# Side-chain changes in a minibinder designed against an SMI1/KNR4 family protein

The target is an SMI1/KNR4 family protein from Subtercola.

Target sequence: MDIVDEAVEVLRMVGVSLEAGLSESELRRIEGTFGFRFGPDHRDLLSRVLPLGKGWVDWRHDSDDEIRMRLDRHKDWVLSYVVENDVWGRTWGERPTSLFEAADIAMRHINTWPTLIPLYAHRYMPAEPTEPGAPVLSVHGLDTIFYGTNLAKYFLTEFRLMDWEPPADYGEDRKPPWSQLEFWFGEPDFW

Starting binder sequence: MAKYVLAYINGRLTEVELTDEGELRFNDKVFHAKRDDLEKDGYRVRTFYDEDGETIAFAFIRI

Structure prediction before any mutation:
């Protein structure tokens, strides 16, 4: 059974509210409006079903500004640490003394980060380029962890149909096999 | 006073409306403010939350 077939079956089994999947024209509008492309499993999921309810993104009915708030939520959370707690990335150079300048520099860097697309709650999947079988990440403020080694295992874990297991393929250093995900796990002392 | 302030929201510094009660109005929604402002670097910084308690914006209010 492929990953997305299983993922859809899990959502149906646990009773998540589902609408008909997004049409190709709806998917292209979203991708064009927000400037990204869904990774293949995420895109395939949304083409088959649109999950709705608390924690989900309503890609069809929410306004573009509401969706943009969800897309940017994890970055805004990081920026709050920059502003409130003087958090500063090691590669950002000297933090300026002006709060405005600090926030502006930080957001310029944060906006270059590889795109993560919200899936459910604080869980994200990478945008293209990525291969099928991409993991699901949990992003909480300054912390990023794997929350599922693929989409189906993520849903099984999230809805308590299996216990969370560490990714077997990533070894003890937790380095992912996808080069674009190295950003999220590659620098333990970045802050 | 100013009904509009500068705030970081949606990854950009944007001029946004405050209600008479000091809450943030954006796209016909009102977002609740954190009880206490942070005074920092010549600004009073107000943080705003959505219905789930997630930080969604902070405004820079000149002291």

All structures and outcomes described here are model predictions, and none is an experimental measurement.

Step 1. Together, Leu6Val, Tyr8Val and Asp41Leu are predicted to destabilize the complex. They shorten two side chains on the binder's first strand and remove a loop charge. Neither design docks convincingly, so contacts cannot explain the result. The starting design remains the incumbent, the best design so far.

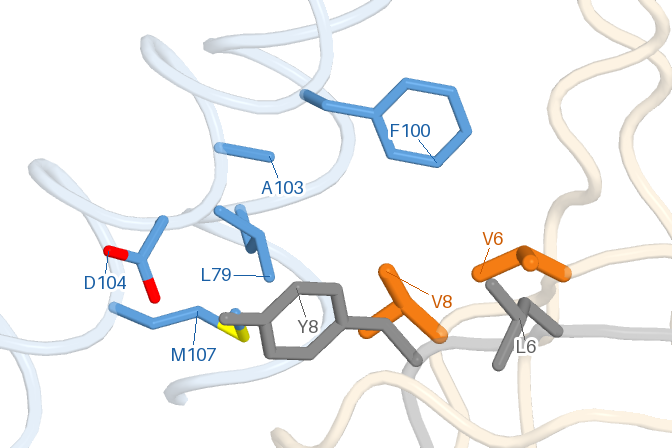
Tyr8Val and Leu6Val near target Leu79, Phe100, Ala103, Asp104 and Met107, with old side chains in gray, new ones in orange and target residues in blue. In every panel, a dashed line is a polar contact in that particular model; some don't hold up in repeat predictions, and the text doesn't count them.

Step 2. Leu38Met, Val45Arg and Phe58Tyr, all on binder strands, are also predicted to destabilize the complex. The variant still has no reliable placement on the target, which leaves the cause unclear, and the changes are dropped.

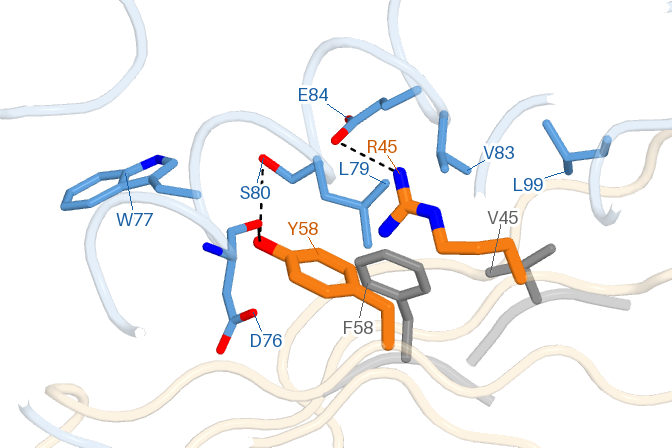
Phe58Tyr and Val45Arg with target Leu79, Ser80, Val83 and Glu84.

Step 3. Lys40Asp, on the binder's fifth strand, is predicted to stabilize the complex greatly. A well-defined binding mode appears, in which Asp40 lies against target Leu99 and hydrogen bonds to its backbone. Leu99 sits at the start of a helix, where a short carboxylate can plausibly accept a bond from an exposed backbone NH, as lysine cannot. This variant becomes the incumbent.

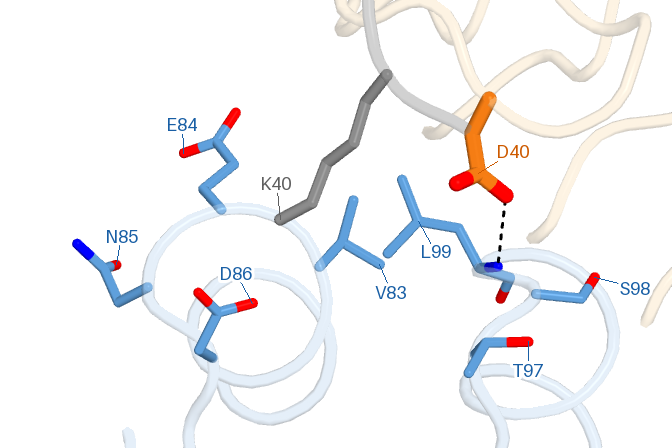
Lys40Asp with target Thr97, Ser98 and Leu99.

Step 4. A large destabilization is predicted for Thr55Phe. This binder loop residue moves from target Met69 to Asp76 and Ser80. Other contacts form, including a salt bridge from binder Arg35 to target Glu84, but binder Asn10 and Gly11 lose their backbone hydrogen bonds to target Asp76. In this setting the ring may be displacing the loop that carries them. Thr55 stays.

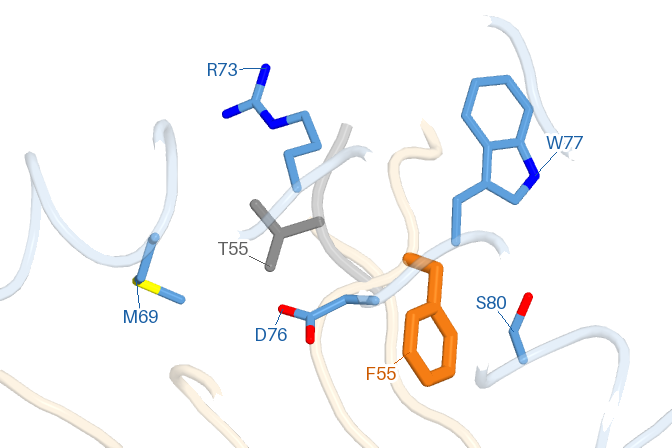
Thr55Phe with target Met69, Asp76, Trp77 and Ser80.

Step 5. Asn27Lys, in a binder loop, is predicted to destabilize the complex. The asparagine rests against target Asp65 and Met69, whereas the lysine forms a salt bridge with Asp65 and leaves Met69. An exposed charge pair may not repay the lost packing, and the change is discarded.

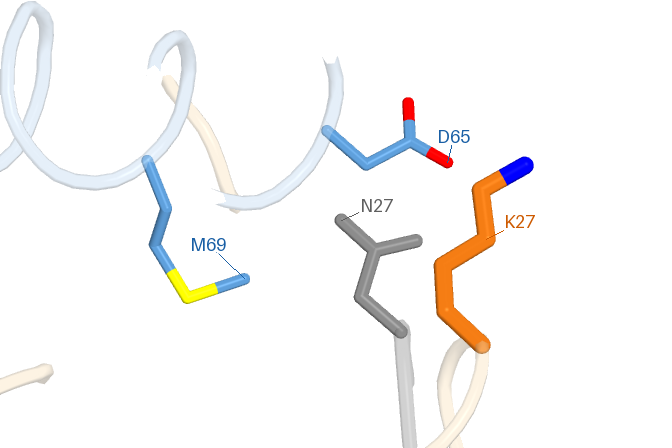
Asn27Lys with target Asp65 and Met69.

Step 6. With Phe26Met, the complex is predicted to be much less stable. Phe26, on the binder's third strand, covers target Met69, and without it the design no longer docks reliably. A flexible methionine probably cannot replace the broad, rigid face that a ring offers this side chain. Phe26 is retained.

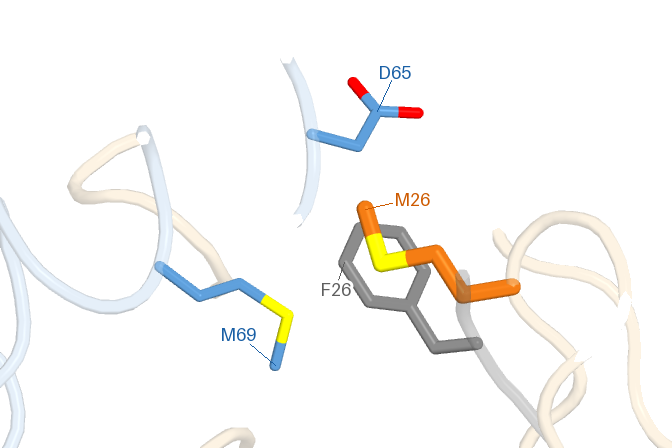
Phe26Met with target Asp65 and Met69.

Step 7. Glu54Tyr is predicted to destabilize the complex severely. In the incumbent, this binder loop residue forms a salt bridge with target Arg73 and a backbone hydrogen bond to target Trp77; the tyrosine only leans on them. Binder residues 10 and 11 again lose their bonds to target Asp76, suggesting that the extra bulk disturbs the wider fit. The incumbent stands.

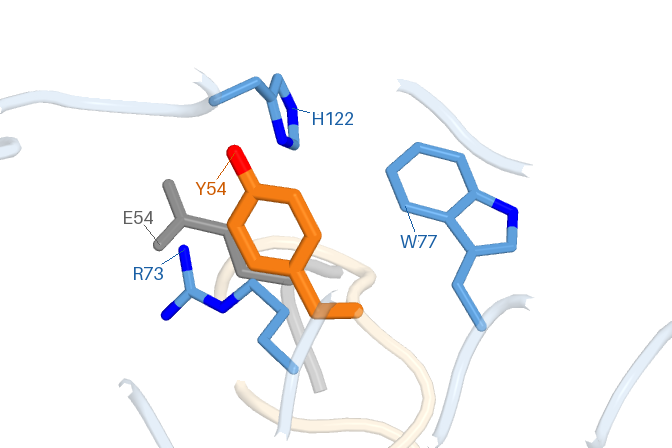
Glu54Tyr with target Arg73, Trp77 and His122.

Step 8. The combination of Phe26Leu, Glu54Leu and Thr55Ala is predicted to destabilize the complex strongly and is rejected. No dependable binding mode survives. The binder loses its charge opposite target Arg73, and both side chains that met target Met69 shrink. Step 6 makes the missing ring a suspect, but the effects cannot be separated.

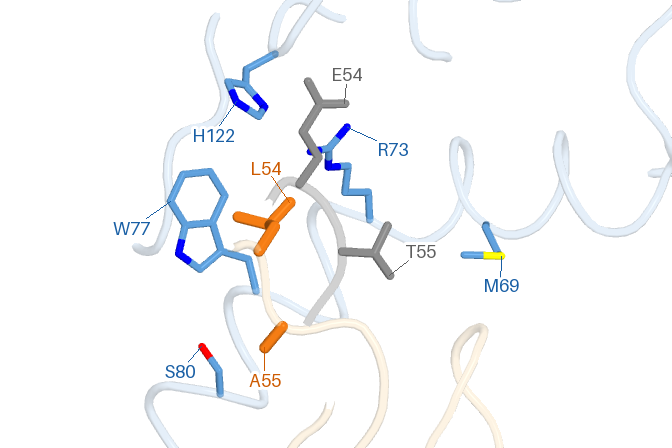
Glu54Leu and Thr55Ala with target Met69, Arg73 and Trp77.

Step 9. For Asp40His, the prediction is a large loss of stability. The histidine still touches target Leu99 but makes no hydrogen bond to its backbone, and binder Leu38 shifts from target Leu99 to Glu84. This supports the inference that the aspartate's hydrogen bond matters more than simply filling the space. Asp40 stays.

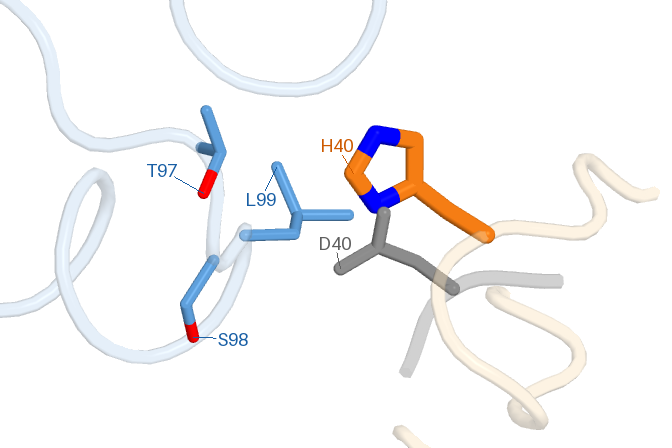
Asp40His with target Thr97, Ser98 and Leu99.

Step 10. Ile9Phe, Asn27His and Asp41Tyr, all in binder loops, are jointly predicted to destabilize the complex. Phe9 makes fuller contact with target Met69, His27 hydrogen bonds to target Asp65, and Tyr41 reaches target Thr97 and Ser98. However, binder residues 27 and 55 both leave Met69. The added contacts bring no net benefit, and the changes are dropped.

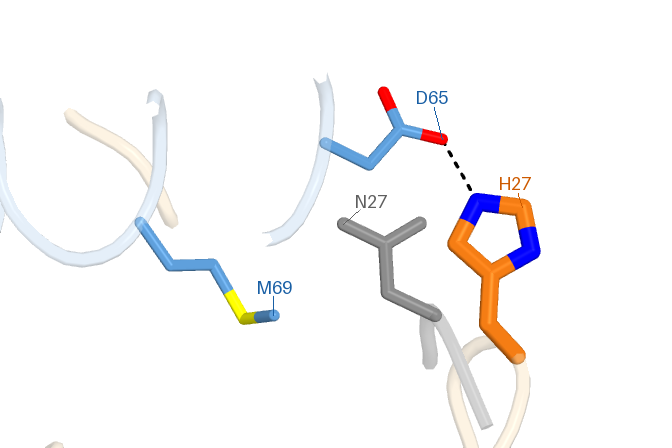
Asn27His with target Asp65 and Met69.

Step 11. Tyr8Leu is predicted to destabilize the complex substantially. From the binder's first strand, Tyr8 lies against target Leu79, Ala103 and Met107 and hydrogen bonds to the backbone of target Asp104. Leucine keeps only Leu79 and Met107, and binder Phe60 loses target Leu99. This largely nonpolar patch appears to need the reach of the ring, so Tyr8 is kept.

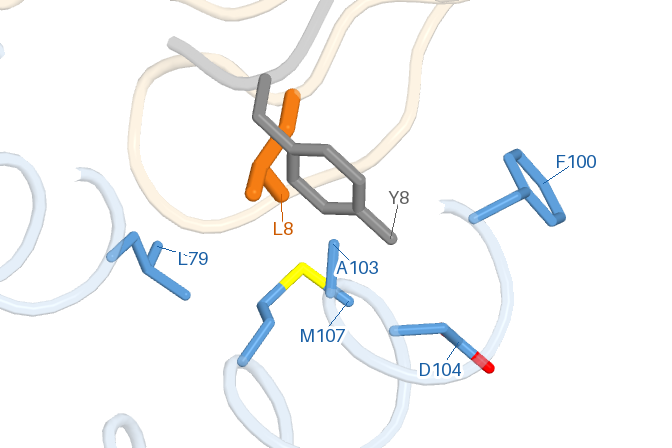
Tyr8Leu with target Leu79, Ala103, Asp104 and Met107.

Step 12. A sharp drop in stability is predicted when Asn27Arg, Leu38Val and Asp40Glu are combined. The docking becomes uncertain, and the incumbent is unchanged. Valine may fall short of target Val83 and Leu99, which binder Leu38 touches, and glutamate may be too long for the bond to the Leu99 backbone. Neither idea is tested alone.

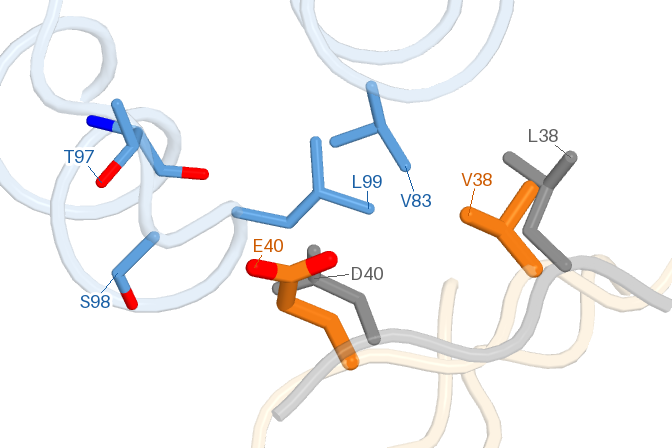
Asp40Glu and Leu38Val with target Val83, Ser98 and Leu99.

Step 13. Phe58Thr, on the binder's seventh strand, is predicted to stabilize the complex greatly and gives a new incumbent. The phenylalanine spans target Leu79, Ser80, Val83 and Glu84, while threonine touches only Val83. Some contacts elsewhere are lost, but binder Leu38 now meets target Glu84, binder Arg35 replaces Lys34 in a salt bridge with it, and binder Tyr43 reaches target Phe100. The ring may have been propping the surfaces apart, whereas a small, strand-favoring threonine lets them settle.

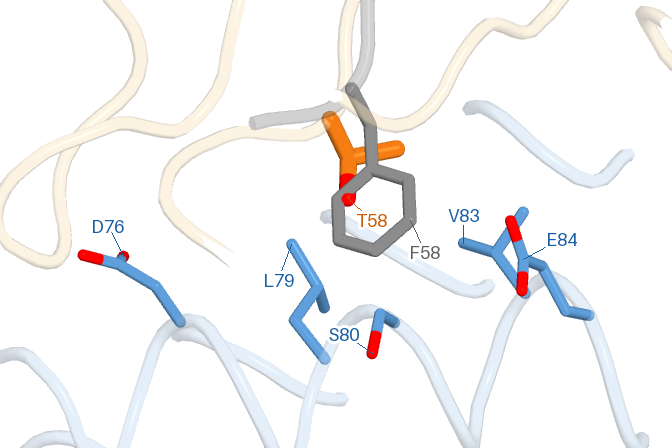
Phe58Thr with target Leu79, Ser80, Val83 and Glu84.

Step 14. Asn10Ile, Glu54Asp and Thr55Phe, all in binder loops, are together predicted to stabilize the complex, and all are carried forward. Like the asparagine, Ile10 contacts target Arg68 and Met69 and bonds through its backbone to target Asp76. Asp54 gives up the glutamate's salt bridge with target Arg73 but still touches target His122. Phe55 covers target Asp76, Trp77 and Ser80, losing the threonine's hydrogen bond to Ser80. The removal of binder Phe58 from this area may explain why the ring is tolerated here, unlike in step 4, though its own contribution is unknown.

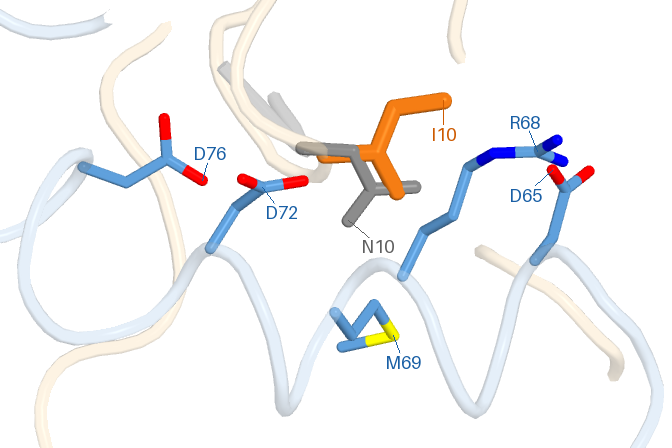
Asn10Ile with target Arg68, Met69 and Asp76.

Step 15. Phe26Trp, Phe31Leu and Ile56Val, each on a binder strand, are predicted to destabilize the complex as a group. Trp26 preserves the contacts with target Asp65 and Met69, and Val56 still touches Met69, but Leu31 no longer holds against it and binder Ile9 also loses it. Poorer coverage of the methionine is a plausible cause, although binder Lys29 moves in. None of the changes is kept.

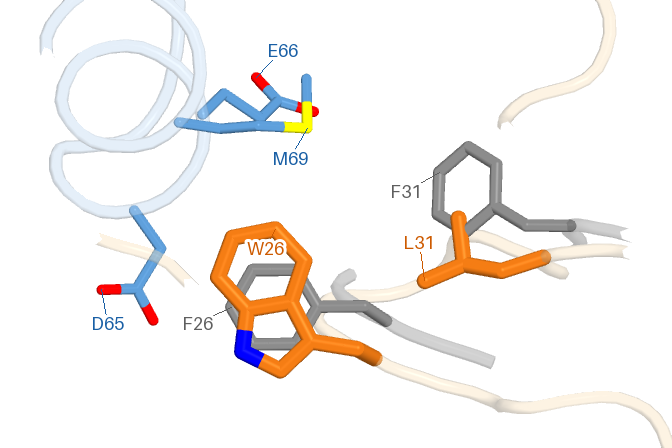
Phe26Trp and Phe31Leu with target Asp65, Glu66 and Met69.

Step 16. Arg35Tyr leaves the predicted stability essentially unchanged. The binder loop loses its salt bridge with target Glu84, and the tyrosine finds no lasting partner. That charge pair therefore seems to contribute little. The incumbent keeps Arg35.

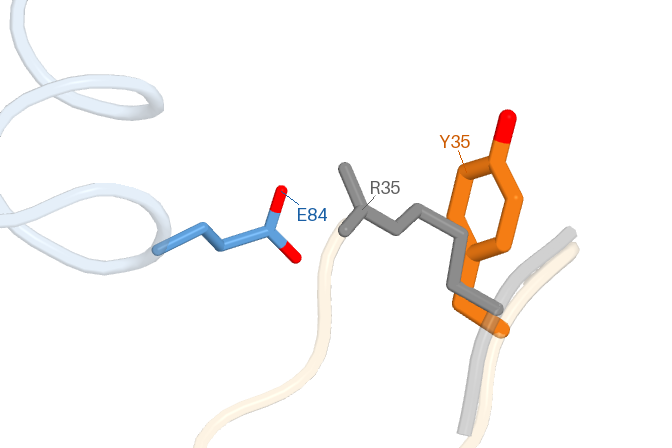
Arg35Tyr with target Glu84.

Step 17. Asp41Gln, Thr47Asn and Phe60Asp are predicted to destabilize the complex heavily. The variant has no reliable placement and is rejected. In the incumbent, binder Asp41 and Thr47 hydrogen bond to target Ser98 and Glu84, respectively, while Phe60 on the seventh strand lies against target Leu99, Phe100 and Ala103. Putting a charge on that nonpolar patch is a likely cost, though it is not isolated.

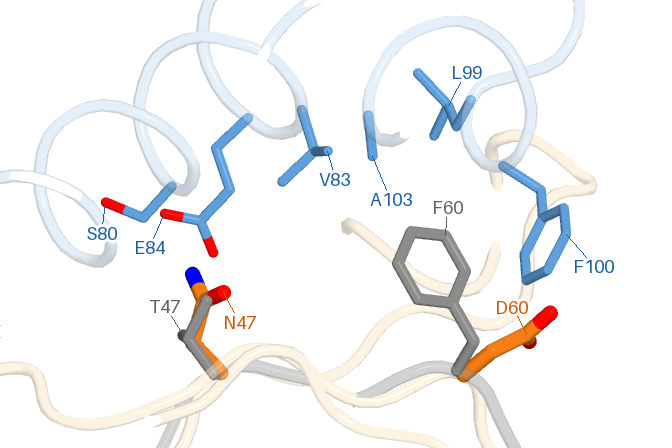
Phe60Asp and Thr47Asn, overlaid on the incumbent's pose, with target Glu84, Leu99, Phe100 and Ala103.

Step 18. The reversion Ile10Asn is predicted to destabilize the complex. Asparagine keeps the contacts with target Arg68, Met69 and Asp76 and adds a hydrogen bond to the Met69 backbone, while binder Asp54 pairs with target Arg73. However, binder Ile9 loses target Met69, and binder Asp41 loses target Ser98. This single change supports a role for Ile10 in the gain at step 14, probably because a nonpolar side chain better suits the methionine. Ile10 stays.

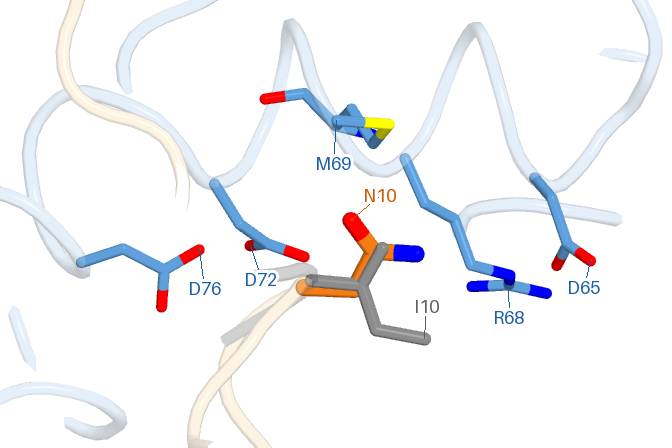
Ile10Asn with target Arg68, Met69 and Asp76.

The best design overall is that of step 14, which carries Asn10Ile, Lys40Asp, Glu54Asp, Thr55Phe and Phe58Thr. It has a confidently modelled interface and is predicted to form a far more stable complex than the starting design.

Final binder sequence: MAKYVLAYIIGRLTEVELTDEGELRFNDKVFHAKRDDLEDDGYRVRTFYDEDGDFIATAFIRI

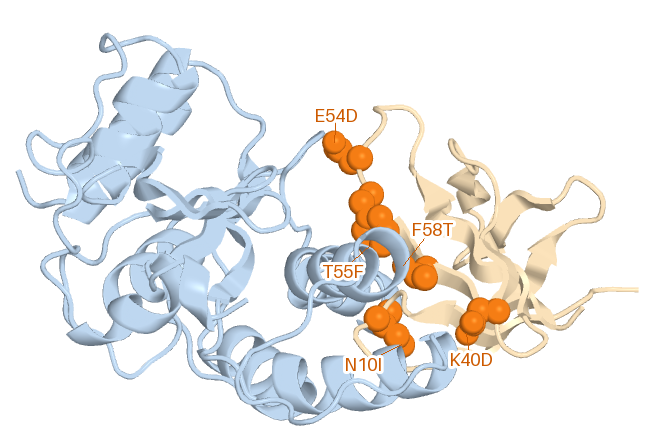
The final complex, with the target in pale blue, the binder in pale orange and side chains that differ from the start as orange spheres.

The predictions favor a binder that covers two nonpolar areas of this target. Target Met69 takes an aromatic ring at binder position 26 and isoleucine at 10, accompanied by Ile9, Phe31 and Ile56. The patch formed by target Leu79, Leu99, Phe100, Ala103 and Met107 takes the rings of binder Tyr8 and Phe60. The favored polar anchors involve backbone atoms: aspartate at binder position 40 bonds to the backbone of target Leu99, and the backbone of binder residues 10 and 11 bonds to target Asp76. A small residue such as threonine is preferred at binder position 58, and phenylalanine at 55 is accommodated in a design that has it.

The predictions argue against replacing the rings at binder positions 8 and 26 with aliphatic side chains, placing lysine or histidine at 40, or adding bulk at 54. They also give little reason to pursue salt bridges for their own sake. The one from binder Arg35 to target Glu84 appears dispensable, and those gained with target Asp65 or Arg73 come with lost packing on target Met69 and lower predicted stability.